# Side-chain swaps in a minibinder against very short patch repair protein

The target was the very short patch repair protein from Actinomycetes.

Target sequence: METQRRKDTAPEVALRKILFAEGLRYRVNYKVPGAPHRTIDIAFPGRRVAVFIDGCFWHGCPEHGVAPKHNSQWWATKLAKNRQRDIETTALLKSQGWTVLRFWEHEDLDEETARVKSVIANR

Starting minibinder: MSEEEFKEDARYGMRKLVQADPYMAREMAKMLLQDYRAEGKSEERIRTVEELVEEIERYIESLQ

Structure prediction before any mutation:
Amino acid sequence: METQRRKDTAPEVALRKILFAEGLRYRVNYKVPGAPHRTIDIAFPGRRVAVFIDGCFWHGCPEHGVAPKHNSQWWATKLAKNRQRDIETTALLKSQGWTVLRFWEHEDLDEETARVKSVIANR
Amino acid sequence: MSEEEFKEDARYGMRKLVQADPYMAREMAKMLLQDYRAEGKSEERIRTVEELVEEIERYIESLQ
Repeated sequence: METQRRKDTAPEVALRKILFAEGLRYRVNYKVPGAPHRTIDIAFPGRRVAVFIDGCFWHGCPEHGVAPKHNSQWWATKLAKNRQRDIETTALLKSQGWTVLRFWEHEDLDEETARVKSVIANR
Repeated sequence: MSEEEFKEDARYGMRKLVQADPYMAREMAKMLLQDYRAEGKSEERIRTVEELVEEIERYIESLQ
């Protein structure tokens, strides 16, 4: 049974529709065990597969990131803190036996779907 | 990047950042707004970032 919430974003929704059409069952906004203020965008708890879709604008995507011309050092420091938090979340999930996939919102949906299916098939 | 694509990217990223750290999101959005005003970015780009700041402020206010 698919669960959908009003706060879903377009990139996440597009991937979820494809995964649903493929017959894959997932949970959305699944709480990270041991870090209750963090959530997995798309989770397969039975297979311990976690999928995150990262926005390009505020996460420093090499191709599409936004940076102010003024105070660029300050900006880079904030991005580094955000990336460190993501690294810690990934490490926590991996220590619990999860396979973690992270995609940028700009990545090709067919490639994202294929990678998710490959990981799930190998579990 | 079209103005609609810019708006969509900015809002998607903002929602993700606010969920993780709303106070950092506020500081980053305000810094970007100052930078855009100083650079003379388009009215549409500046307004988009103004709306982001306003949305973040409302979210923080709701947290008490």

All structures and binding effects described here were predicted rather than measured, and they may be mistaken.

## Step 1: Tyr12Glu and Glu39Asp

Together, Tyr12Glu and Glu39Asp seemed to diminish predicted affinity, so the starting design remained the reference, meaning the best design so far. On the binder's first helix, Tyr12 had rested against target Thr9, Pro11, Gly55 and Glu105 and hydrogen-bonded to the backbone of Ile53. On its second helix, Glu39 had lain against target Lys69 and His70.

The variant could not be placed reliably on the target. Replacing an aromatic ring with an acid near target Glu105 was a plausible cause, but neither swap was tried alone.

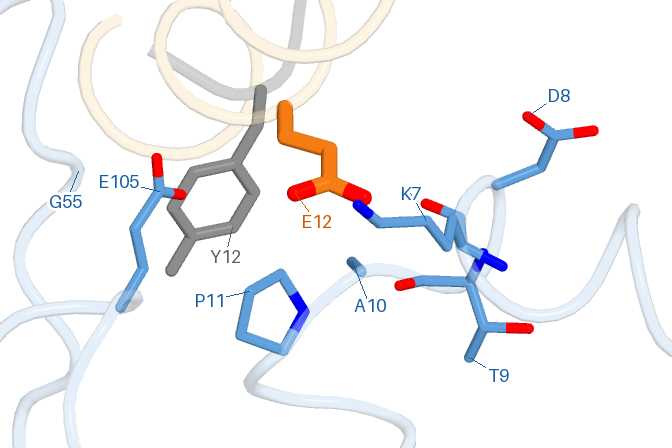
Tyr12Glu, with the old side chain gray, the new one orange, and target residues including Thr9, Pro11, Gly55 and Glu105 blue. These views use one predicted model apiece and draw its polar contacts as dashes; the discussion ignores those that don't recur across predictions.

## Step 2: Glu55Ala

According to the prediction, the Glu55Ala variant bound much like the reference, and it was not kept. Neither side chain at this third-helix position made lasting contact with the target. Elsewhere, a backbone hydrogen bond to target Trp58 moved from binder Ala10 to Gly13, and binder Leu32 stopped touching that tryptophan, with no evident net effect.

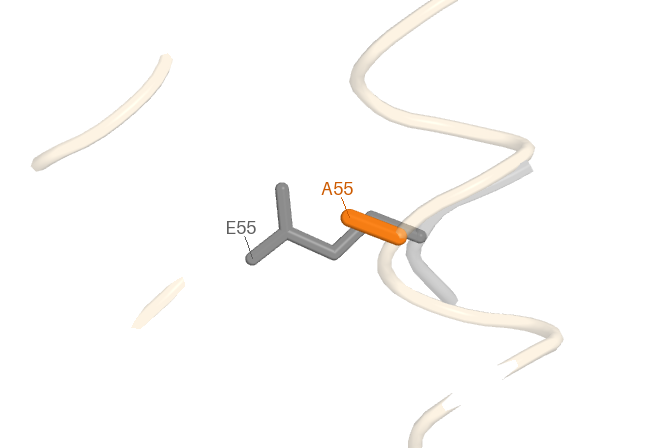
Glu55Ala, with no target residue near enough to be drawn.

## Step 3: Tyr12Arg

Tyr12Arg left the modelled complex about as stable as before, and tyrosine stayed. Arginine gave up the hydrogen bond to target Ile53, but lay against target Ala10, Pro11 and Glu105 and formed a salt bridge with that glutamate. The charge pairing may have compensated for the lost ring, something the glutamate of step 1 could not have offered.

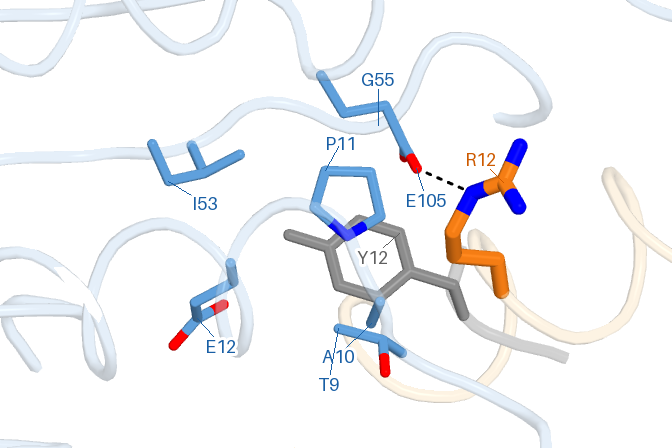
Tyr12Arg among target Thr9, Ala10, Pro11, Glu12, Ile53, Gly55 and Glu105.

## Step 4: Ala29Gln

Ala29Gln appeared to lower computed affinity and was discarded. Ala29, on the second helix, had only grazed target Trp58, yet with glutamine no dependable binding arrangement emerged. The position probably had little room for a longer, polar side chain.

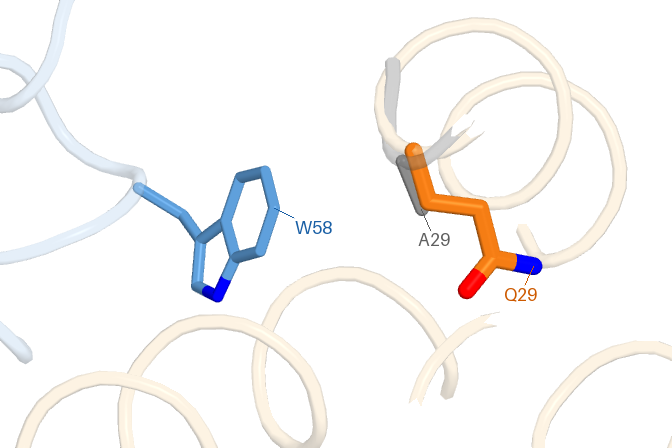
Ala29Gln laid onto the earlier design's pose, beside target Trp58.

## Step 5: Ala10Gly

The Ala10Gly variant was predicted to bind about as well as the reference, which stood. Ala10, on the first helix, had leaned on target Phe57 and made a backbone hydrogen bond to Trp58. Glycine only brushed these residues, and binder Leu32 also lost contact with Trp58. The alanine methyl group apparently contributed little.

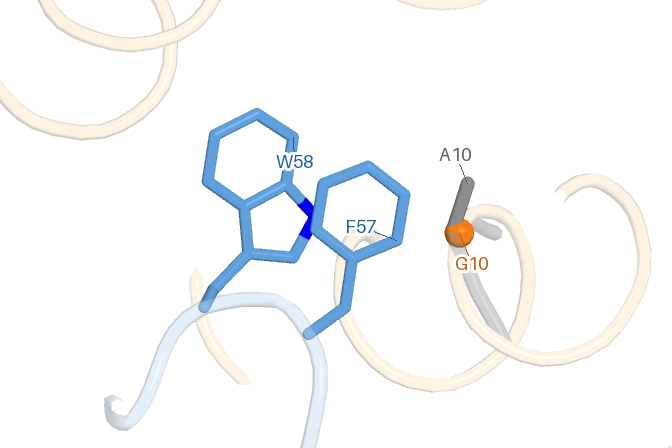
Ala10Gly next to target Phe57 and Trp58.

## Step 6: Gly13Met

The predicted outcome of Gly13Met was a less stable complex, so glycine was retained. Gly13 had sat on the first helix in glancing contact with target Trp58, and the methionine variant found no convincing placement. Lacking a side chain, glycine likely let the helix approach the target closely, and methionine would have been in the way.

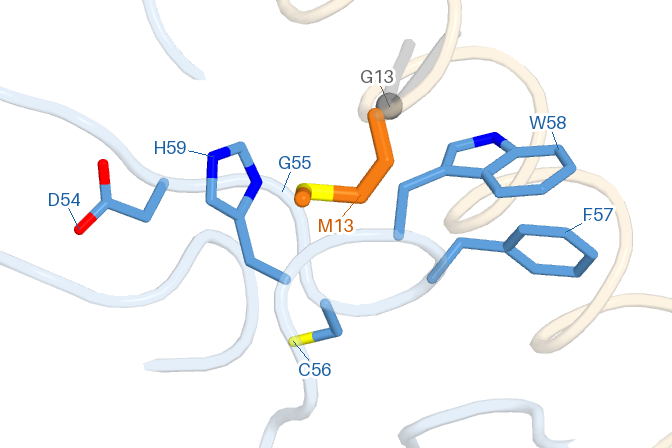
Gly13Met laid onto the earlier design's pose, with the target stretch from Asp54 to His59.

## Step 7: Glu39Asn

Glu39Asn seemed to leave predicted affinity intact and was not adopted. Where glutamate had rested on target Lys69 and His70, the shorter, neutral asparagine scarcely reached them. This suggested that neither the charge nor the packing of binder Glu39 was essential.

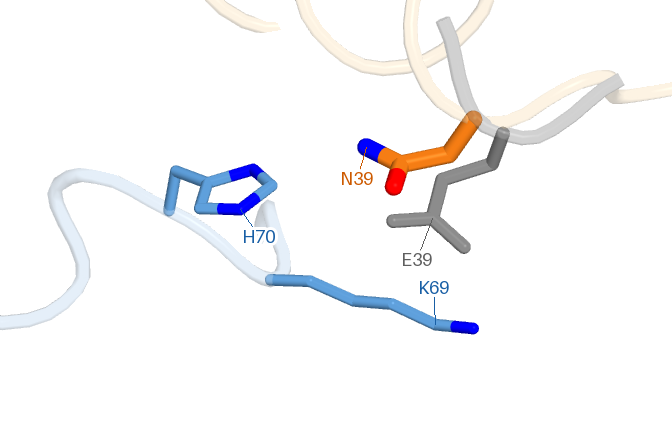
Glu39Asn beside target Lys69 and His70.

## Step 8: Met28Glu

According to the prediction, the Met28Glu variant bound worse than the reference, and it was dropped. From the second helix, Met28 had nestled among target Trp58, Trp74, Trp75, Lys78 and Leu79. With glutamate, the binder's position became uncertain. Flexible, nonpolar methionine suits such a largely hydrophobic pocket, whereas burying a carboxylate probably cost more in lost hydration than the nearby lysine could repay.

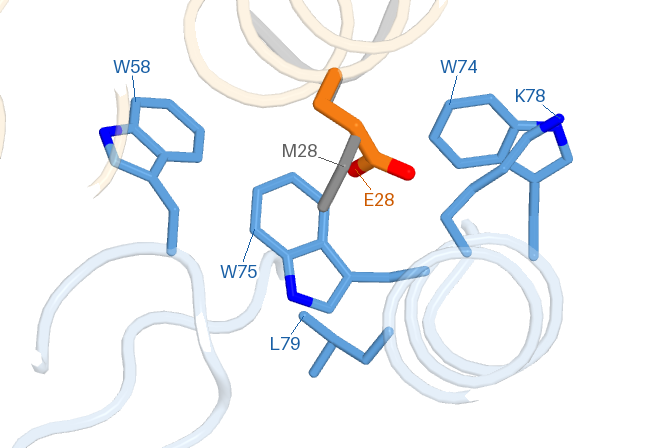
Met28Glu laid onto the earlier design's pose, among target Trp58, Trp74, Trp75, Lys78 and Leu79.

## Step 9: Ala29Arg

Ala29Arg destabilized the modelled complex and was set aside. Alanine had made light contact with target Trp58, while arginine, like glutamine earlier, yielded no trustworthy structure. That a neutral and a charged replacement both fared poorly suggested a need for something small and nonpolar.

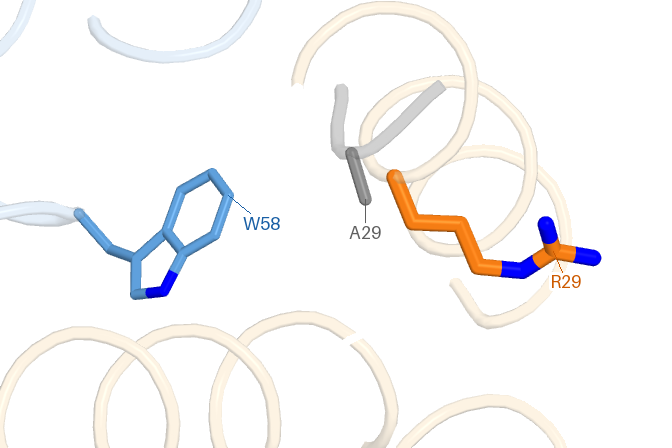
Ala29Arg near target Trp58.

## Step 10: Leu17Pro and Glu39Ala

Leu17Pro with Glu39Ala seemed to weaken predicted binding, and neither was carried forward. Leu17, on the first helix, had skimmed target Trp58 and Asn82, and Glu39 had met target Lys69 and His70. The new contacts could not be modelled with confidence. Proline lacks the amide hydrogen that helices rely on, making it the likelier culprit, although the paired swaps left this unproven.

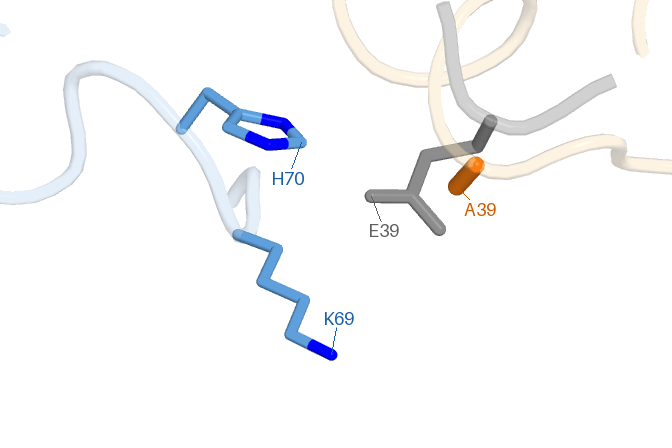
Glu39Ala beside target Lys69 and His70.

## Step 11: Met24Asp

The Met24Asp variant was predicted to bind better than the reference and took its place. Met24, early in the second helix, had simply lain against target Lys78. Aspartate formed salt bridges with target Lys78 and Lys81, so an acid appeared to suit this positive patch better than a hydrophobic chain.

Changes farther along the helix may also have contributed. Binder Met31 gained contact with target Trp75, and binder Asp35 traded hydrogen bonds to the backbone of target Lys69 and His70 for bonds to Asn71 and Trp75.

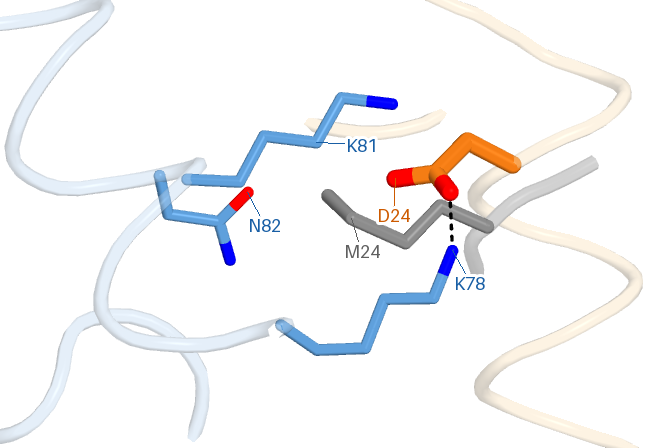
Met24Asp with target Lys78, Lys81 and Asn82.

## Step 12: Met31Tyr

The computed outcome of Met31Tyr was a less stable complex, and methionine stayed. At this second-helix position, tyrosine still touched target Asn71 and Trp74 but no longer Trp75. Binder Asp35 lost its new hydrogen bonds and returned to the backbone of target Lys69, while binder Glu39 lost a bond to the backbone of target His70. Despite some added packing elsewhere, the rigid ring presumably fitted less well than a flexible chain.

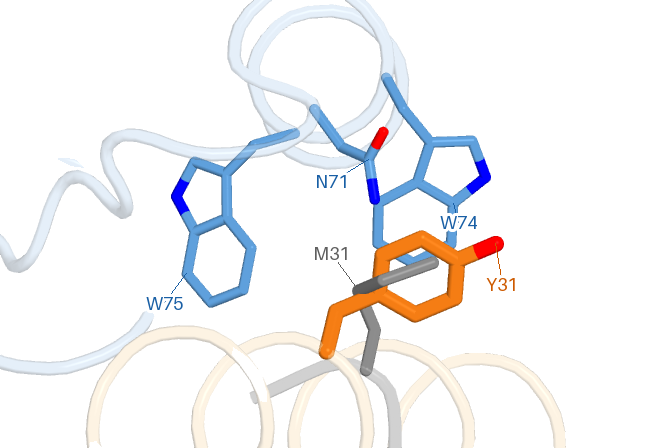
Met31Tyr with target Asn71, Trp74 and Trp75.

## Step 13: Asp21Phe

Asp21Phe appeared to reduce modelled affinity and was rejected. Asp21, in the loop after the first helix, had hardly reached target Lys81, whereas phenylalanine pressed against target Lys81, Asn82 and Arg85. The binder shifted, however. It gained some contacts but lost its Glu27 salt bridge to target Lys78, along with the packing of its Met31 on target Trp75 and its Leu32 on target Trp58. The local gain probably came at the expense of more valuable interactions.

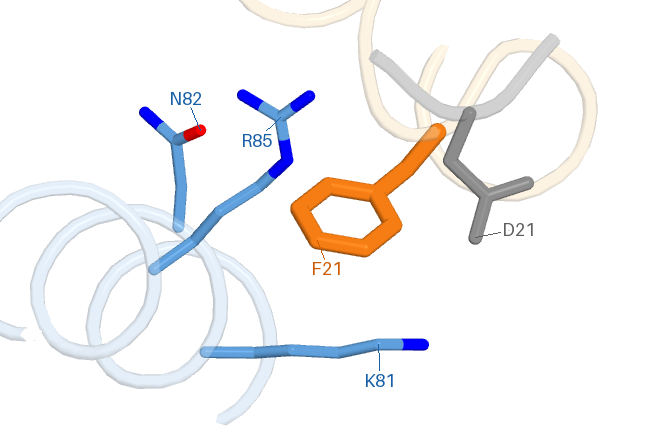
Asp21Phe with target Lys81, Asn82 and Arg85.

## Step 14: Ala20Gln

According to the prediction, the Ala20Gln variant bound more tightly, and it became the reference, with Asp24 retained. Ala20, at the end of the first helix, had touched target Arg85. Glutamine preserved that contact and added a hydrogen bond to the arginine, whose guanidinium group is a good donor for an amide oxygen. This likely outweighed the loss of a hydrogen bond between binder Glu39 and target His70.

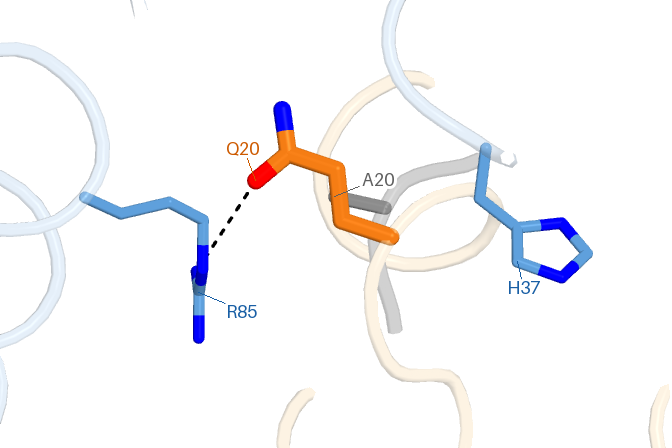
Ala20Gln with target His37 and Arg85.

## Step 15: Ile56Val

Ile56Val left the predicted stability of the complex essentially unchanged and was not kept. Neither residue at this third-helix position engaged the target consistently. Salt bridges from binder Asp21 and Asp24 to target Lys81 appeared without apparent benefit. The Asp24 bridge had also been seen in step 11, so it evidently came and went between models.

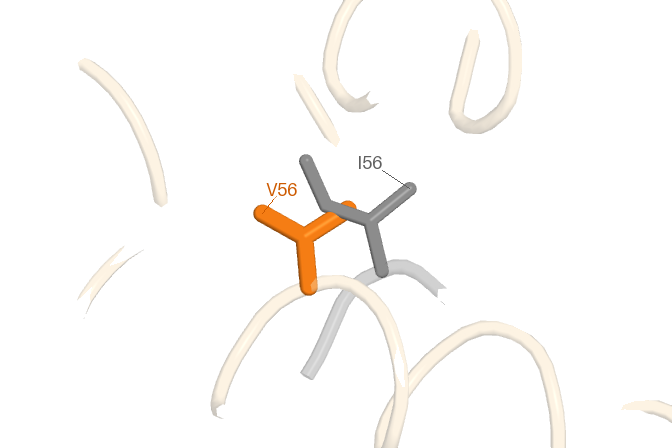
Ile56Val, with no target residue within drawing distance.

## Step 16: Asp9Met

Asp9Met seemed to enhance predicted affinity and joined Gln20 and Asp24 in the reference. On the first helix, Asp9 had held a negative charge close to the equally negative target Glu105. Methionine instead settled against target Cys56, His64 and Glu105, and binder Tyr12 regained contact with that glutamate. Relief of repulsion and added packing may both have helped, but this swap could not separate them.

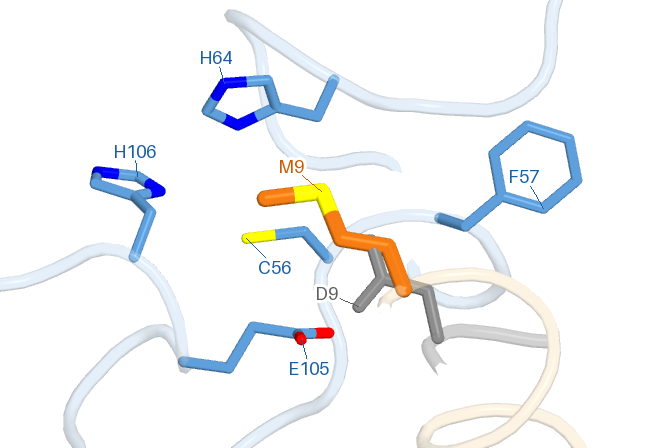
Asp9Met among target Cys56, Phe57, His64, Glu105 and His106.

## Step 17: Glu39Val

The Glu39Val variant was computed to bind much as the reference did, so glutamate remained. By now Glu39 lay along target Pro68, Lys69 and His70 and hydrogen-bonded to the lysine and histidine. Valine touched only Lys69, and binder Asp35 lost its bonds to target Asn71 and Trp75. New packing by binder Ala10, Asp24 and Leu32 may have compensated, or the lost bonds may have been worth little in competition with water.

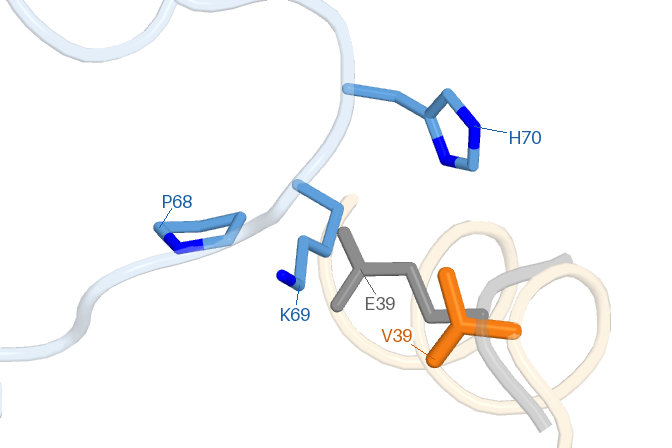
Glu39Val beside target Pro68, Lys69 and His70.

## Step 18: Glu8Gly and Leu17Val

The predicted outcome of Glu8Gly with Leu17Val was a more stable complex, and both first-helix swaps were kept. Binder position 8 only brushed target Glu105 before and after. Leu17 had by now rested on target Trp58 and His59, and valine retained just the Trp58 contact. These contacts did not explain the gain. Removing another acid near Glu105 might have helped, but neither swap could be credited alone.

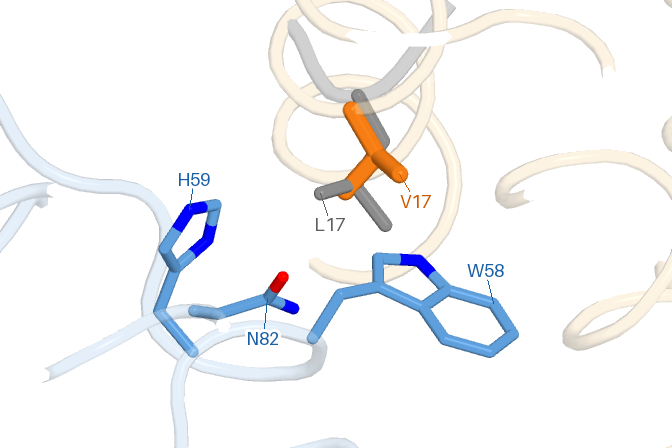
Leu17Val with target Trp58, His59 and Asn82.

## The final design

The best design combined Glu8Gly, Asp9Met, Leu17Val, Ala20Gln and Met24Asp. It was predicted to bind far better than the starting design, and its interface was modelled with confidence.

Final sequence: MSEEEFKGMARYGMRKVVQQDPYDAREMAKMLLQDYRAEGKSEERIRTVEELVEEIERYIESLQ

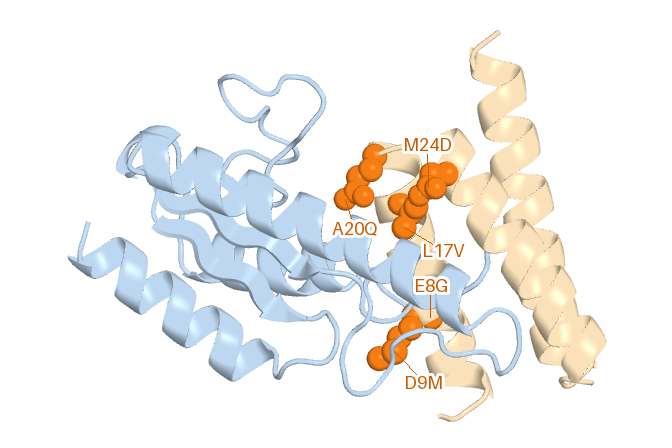
The whole final complex, with the target pale blue, the binder pale orange, and side chains that differ from the start as orange spheres.

## What this target wants from a binder

The predictions favored a nonpolar core, built from the first two helices, against target Phe57, Trp58, Trp74 and Trp75. Binder Phe6, Met14, Val17, Met28, Met31 and Leu32 supplied it, with methionine preferred over glutamate at 28 and over tyrosine at 31. Small residues were favored at binder positions 13 and 29, beside target Trp58.

Around that core, they favored complementary chemistry: an acid at binder position 24 for target Lys78 and Lys81, an amide at 20 for target Arg85, and a nonpolar chain at 9 near target Glu105. Binder position 12 accepted tyrosine or arginine. Binder Lys16 paired with target Glu12 and Asp41, binder Glu27 with target Lys78, and binder Asp35 with target Asn71 and Trp75, though none was swapped. Single swaps at binder positions 10, 39, 55 and 56 mattered little.

The predictions argued against long side chains at binder positions 13 and 29, an acid in the tryptophan pocket or next to target Glu105, a bulky ring at binder position 21 and, less certainly, proline within the first helix.